# Swapping Side Chains in a Nanobody Against a Lokiarchaeota Protein

The target is a C_GCAxxG_C_C family protein from a Candidatus Lokiarchaeota archaeon.

Target sequence: MSRIEEAVSYFKGNCNCAQSVLSSYSTQYGLDRDKALKISTGFGGGMARFGRTCGAVTGAYIVIGLKYGMGINNNVEAKEKTYQVIREFSERFQKSYGSVLCKELLGCDINTPEGKVYFDQNELFEKKCLQYVKNSAEILELLL

Starting nanobody, numbered sequentially along the chain: EVQLVESGGGLVQAGGSLRLSCVASGINISGNLMAWYRQPPGNERDWVATIFGDGTNYADSVKGRFTVSRDNAKNTLYLQMNSLEPEDTATYYCWDPLSDIWGQGTLVTVSS

All structures and binding outcomes here come from computer prediction, and none has been measured.

## Pro97 to Phe

What happens when the nanobody's Pro97, in CDR3, becomes Phe?

Result: The swap is predicted to boost binding and is carried forward. Proline only grazes target Arg92 and Ser96, whereas phenylalanine rests against Glu138 and Ile139 on a target helix. The ring probably fills space that proline cannot reach, though contacts also shift around binder Leu33, Thr50 and Phe52.

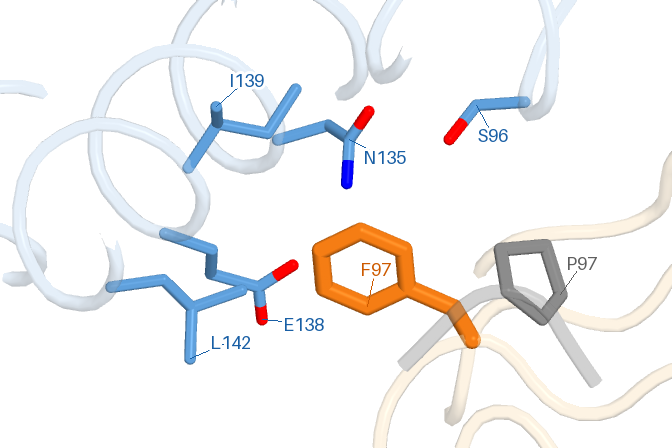
Pro97 (gray) to Phe (orange), with target residues including Glu138 and Ile139 in blue. In every panel, a dashed line is a polar contact in that particular model; the text counts only contacts that most of the models share.

## Asn57 to Trp

How does the design respond to swapping Asn57 to Trp in CDR2?

Result: Predicted binding diminishes against the best design so far, so Asn57 stays. Tryptophan keeps asparagine's contacts with target Tyr97 and Tyr132, hydrogen bond included, and adds Lys128 and Gln131. But binder Thr50, Trp95 and Phe97 all lose packing, suggesting that its bulk unsettles the fit elsewhere.

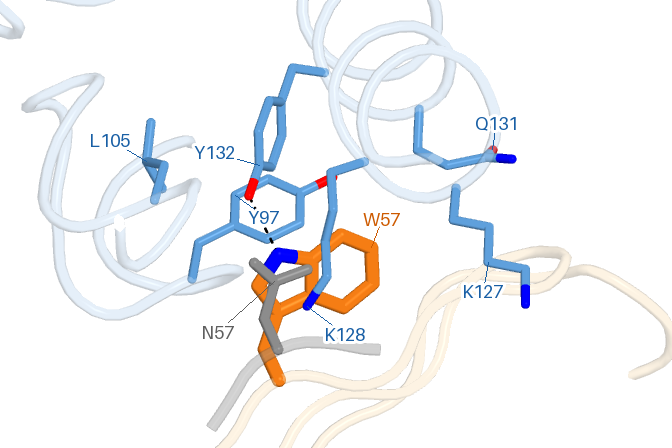
Asn57 to Trp, with target Tyr97, Lys128, Gln131 and Tyr132.

## Phe52 to Leu

What if Phe52, also in CDR2, becomes Leu?

Result: This variant is predicted to diminish binding sharply and is dropped. The ring lies against target Gln131, Lys134 and Asn135; with leucine, the nanobody cannot be placed reliably. A broad, flat side chain may suit this helix surface better.

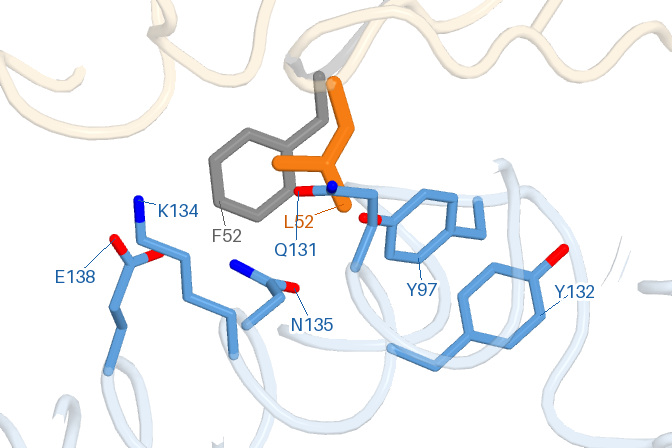
Phe52 to Leu, overlaid on the earlier pose, with target Gln131, Lys134 and Asn135.

## Leu33 to Tyr

In CDR1, what does Leu33 to Tyr do?

Result: Modelled binding is greatly diminished, and Leu33 remains. Leucine nestles against target Ser96, Tyr97 and Asn135. The variant yields no trustworthy complex, perhaps because tyrosine is too large for that space.

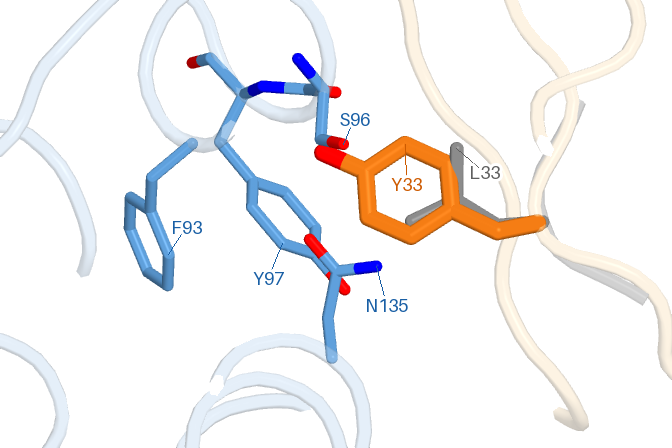
Leu33 to Tyr, overlaid on the earlier pose, with target Ser96, Tyr97 and Asn135.

## Leu33 to Ile

And if the binder's Leu33 becomes its isomer, Ile?

Result: Predicted binding is essentially unchanged, and the swap is not adopted. Isoleucine holds on to target Ser96 and Asn135 but loses Tyr97, which binder Phe52 now touches. The position seems to tolerate an aliphatic side chain of the same size.

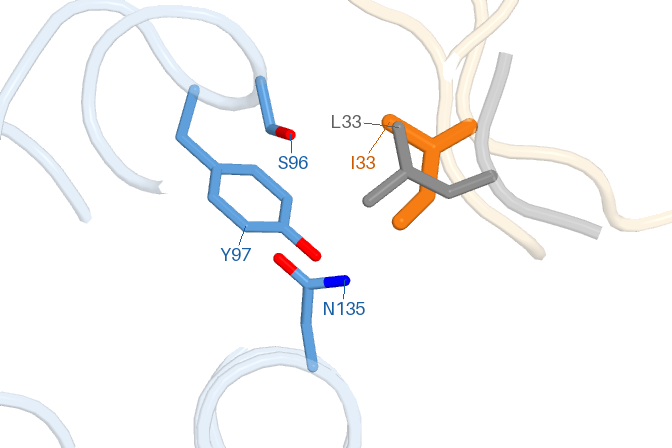
Leu33 to Ile, with target Ser96, Tyr97 and Asn135.

## Phe52 to Ile

Back in CDR2, how does Phe52 to Ile fare?

Result: The swap is expected to diminish binding severely, so Phe52 stays. The ring's contacts with target Gln131, Lys134 and Asn135 give way to an uncertain placement. As with leucine, being hydrophobic is apparently not enough.

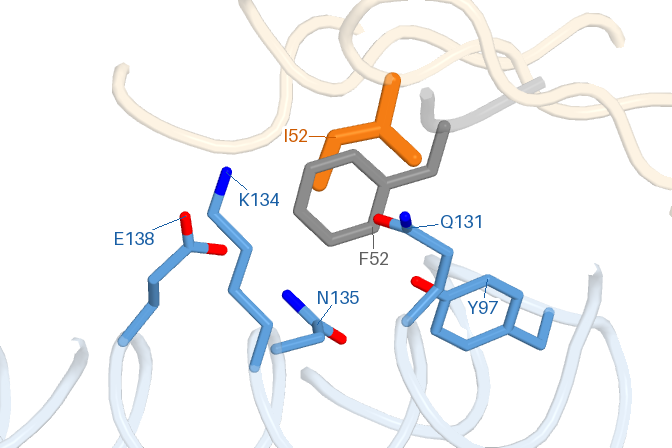
Phe52 to Ile, with target Gln131, Lys134 and Asn135.

## Asn57 to Ile

What comes of swapping Asn57 to Ile in CDR2?

Result: A large boost in binding is predicted, and Ile57 joins Phe97 in the best design so far. Isoleucine gives up the hydrogen bond to target Tyr132, but still packs against that ring and Tyr97 and also reaches Lys128. Two aromatic rings and a lysine's hydrocarbon stem plausibly favor a nonpolar partner more compact than tryptophan.

Elsewhere, binder Tyr37 gains a hydrogen bond to the backbone of target Gln94. Target Arg92 picks up packing from binder Trp95 and a hydrogen bond with the backbone of binder Phe97. Binder Leu33 and Phe52 both lose touch with target Asn135.

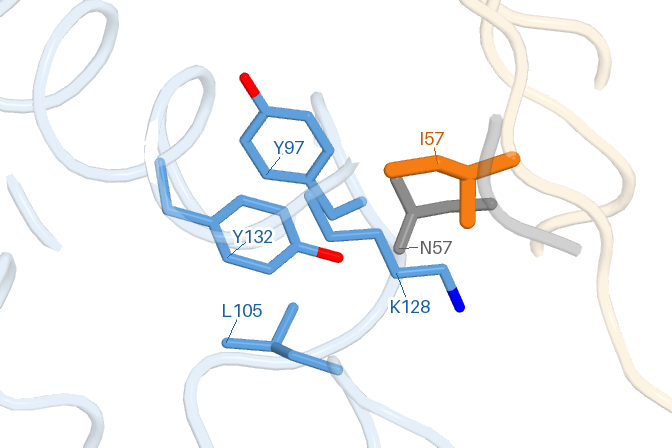
Asn57 to Ile, with target Tyr97, Lys128 and Tyr132.

## Phe52 to Val

With Ile57 in place, what does Phe52 to Val do in the same loop?

Result: Valine is predicted to diminish binding and is set aside. Both side chains touch target Gln131, so the contacts do not explain the loss. Valine may simply cover less surface.

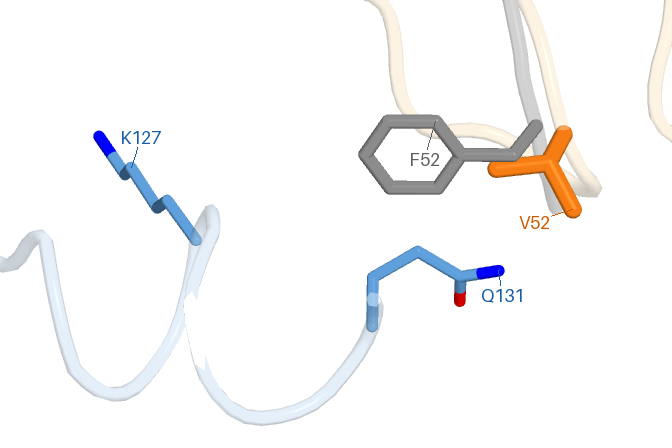
Phe52 to Val, with target Lys127 and Gln131.

## Phe97 to Asp

What if the binder's Phe97, in CDR3, becomes Asp?

Result: Computed binding diminishes steeply, and Phe97 is retained. By now it spans target Arg92, Asn135, Glu138, Ile139 and Leu142, while the variant has no convincing bound arrangement. Aspartate likely forfeits hydrophobic packing and puts a negative charge near target Glu138.

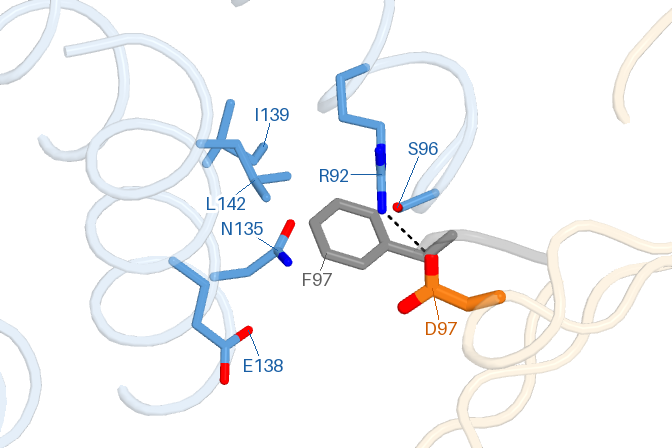
Phe97 to Asp, with target Arg92, Glu138, Ile139 and Leu142.

## Asp100 to Glu

How does Asp100 to Glu, also in CDR3, affect the design?

Result: It is predicted to diminish binding greatly, so Asp100 stays. Aspartate forms salt bridges with target Arg92 and Lys95; with glutamate, no dependable complex emerges. Since the charge is the same, the extra methylene may spoil the geometry.

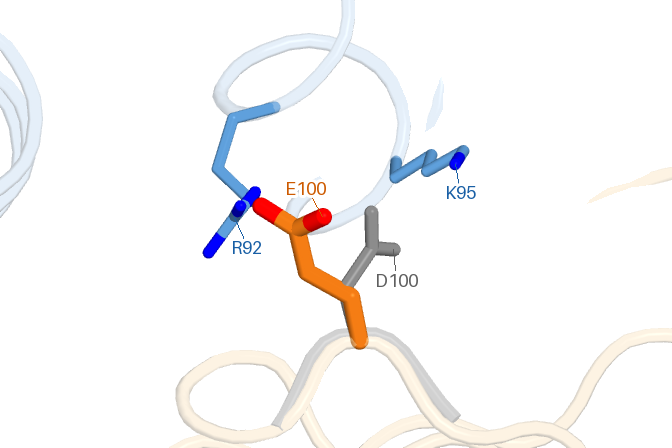
Asp100 to Glu, overlaid on the earlier pose, with target Arg92 and Lys95.

## Leu33 to Phe

What follows from Leu33 to Phe in CDR1?

Result: Expected binding is much diminished, and the variant is discarded. Leucine sits against target Ser96 and Tyr97, but phenylalanine leaves the nanobody's position unresolved. Together with tyrosine, this suggests too little room for a ring.

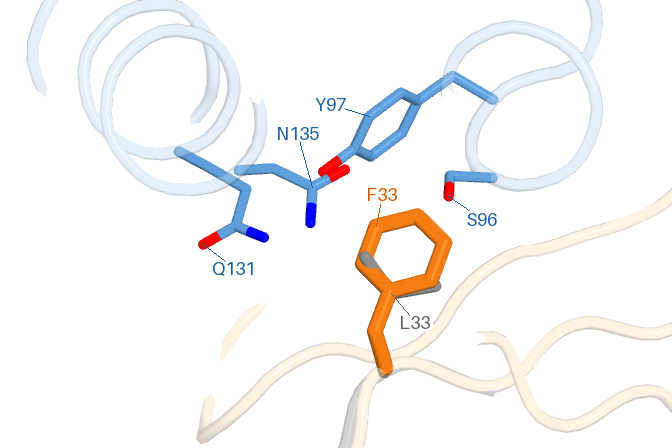
Leu33 to Phe, overlaid on the earlier pose, with target Ser96 and Tyr97.

## Leu98 to Lys

What happens when Leu98 in CDR3 becomes Lys?

Result: Lysine is predicted to boost binding and enters the best design so far. Old and new side chains only brush target Arg92, so the contacts offer no explanation.

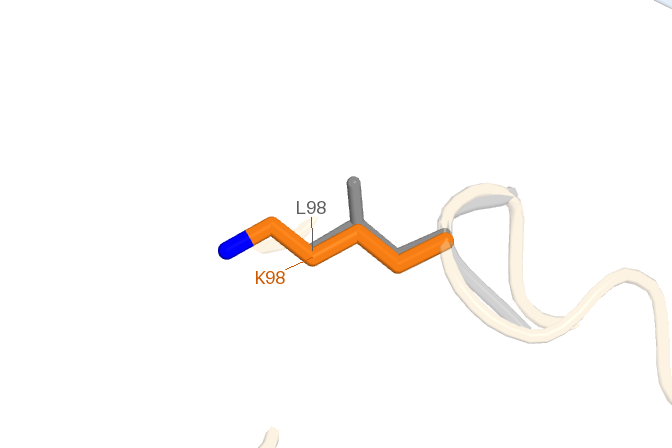
Leu98 to Lys, with no target residue close enough to be drawn.

## Phe97 to Ile

Next door in CDR3, how does Phe97 to Ile play out?

Result: Predicted binding diminishes sharply, so Phe97 remains. Isoleucine merely skims target Ser96 and Asn135, losing the packing on Glu138, Ile139 and Leu142 and the hydrogen bond to Arg92. Like proline and aspartate, it appears too short to span this patch.

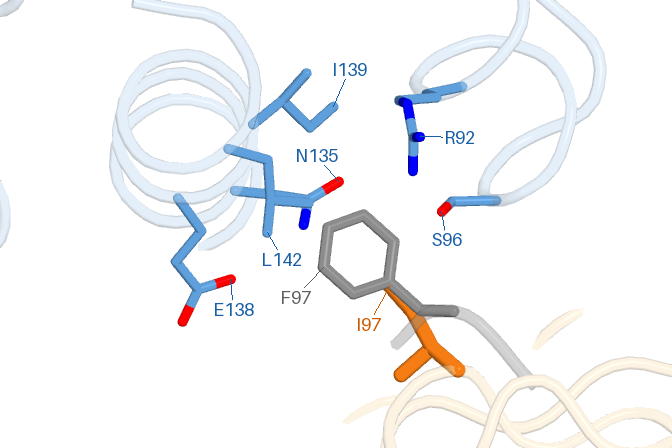
Phe97 to Ile, with target Arg92, Ser96, Asn135 and Ile139.

## Trp95 to Thr

What is the effect of Trp95 to Thr in CDR3?

Result: This swap is predicted to diminish binding heavily and is not kept. Tryptophan lies across target Arg92, Lys95 and Ser96, whereas the variant finds no clear position. Threonine is probably too small to cover the same surface.

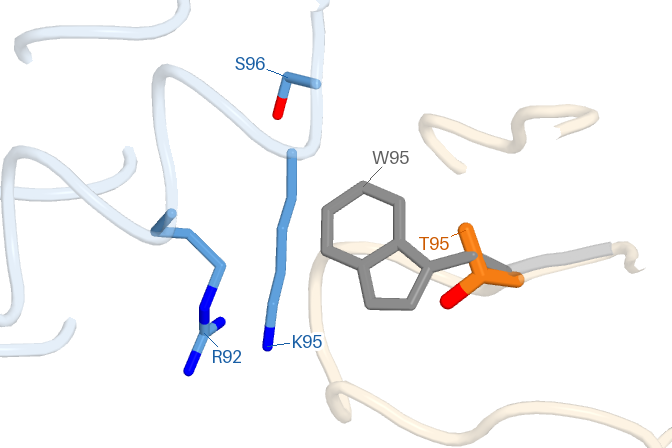
Trp95 to Thr, overlaid on the earlier pose, with target Arg92, Lys95 and Ser96.

## Thr50 to Ile

What if Thr50 in CDR2 becomes Ile?

Result: Modelled binding is strongly diminished, and Thr50 stays. Threonine touches target Tyr97 and hydrogen-bonds to the backbone of target Ser96. The variant cannot be docked with confidence, plausibly because isoleucine lacks the hydroxyl and takes more room.

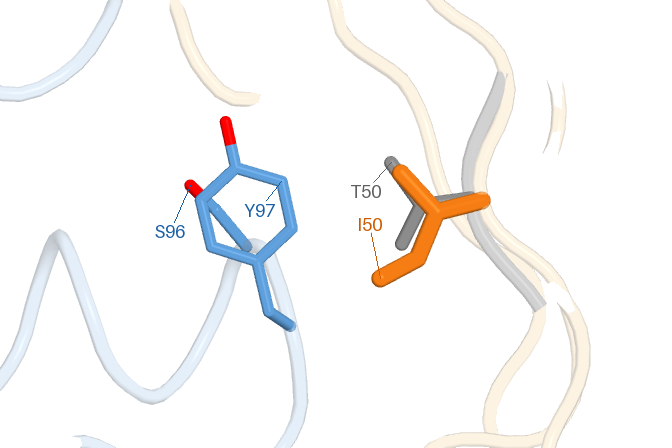
Thr50 to Ile, overlaid on the earlier pose, with target Ser96 and Tyr97.

## Pro97 to Phe, Asn57 to Ile and Leu98 to Lys Together

The best design overall carries these three swaps, which together are predicted to boost binding greatly over the start, with a confidently modelled interface.

Final sequence: EVQLVESGGGLVQAGGSLRLSCVASGINISGNLMAWYRQPPGNERDWVATIFGDGTIYADSVKGRFTVSRDNAKNTLYLQMNSLEPEDTATYYCWDFKSDIWGQGTLVTVSS

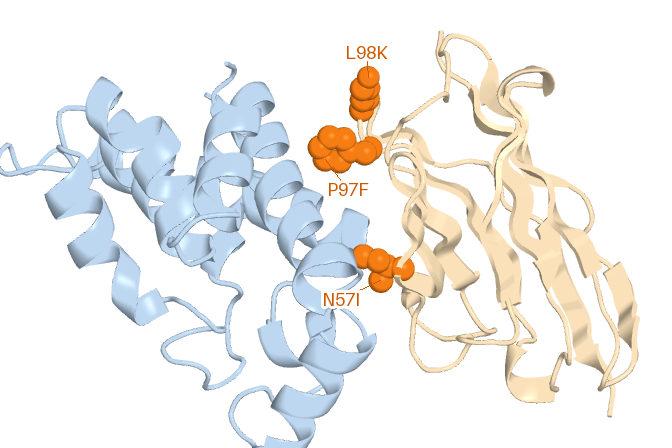
The final complex, with the target pale blue, the binder pale orange and the changed side chains as orange spheres.

## What This Target Wants

The predictions favor nonpolar side chains sized to each patch. On the binder, that means Phe97 reaching target Ile139 and Leu142, Trp95 covering target Arg92 and Lys95, and Phe52 against target Gln131. Around target Tyr97, they prefer compact aliphatic residues at binder positions 33 and 57, alongside framework Trp47.

They also favor keeping the binder's polar anchors: Asp100 for salt bridges to target Arg92 and Lys95, and Thr50 for its hydrogen bond to the target backbone. Binder Tyr37 bonds to that backbone too, though no variant tests it, and binder Lys98 is preferred to leucine for unclear reasons.

In the binder, the predictions argue against rings at 33, tryptophan at 57, and smaller replacements for the aromatics at 52, 95 and 97. Even modest changes to the anchors, such as Asp100 to Glu or Thr50 to Ile, are expected to be costly.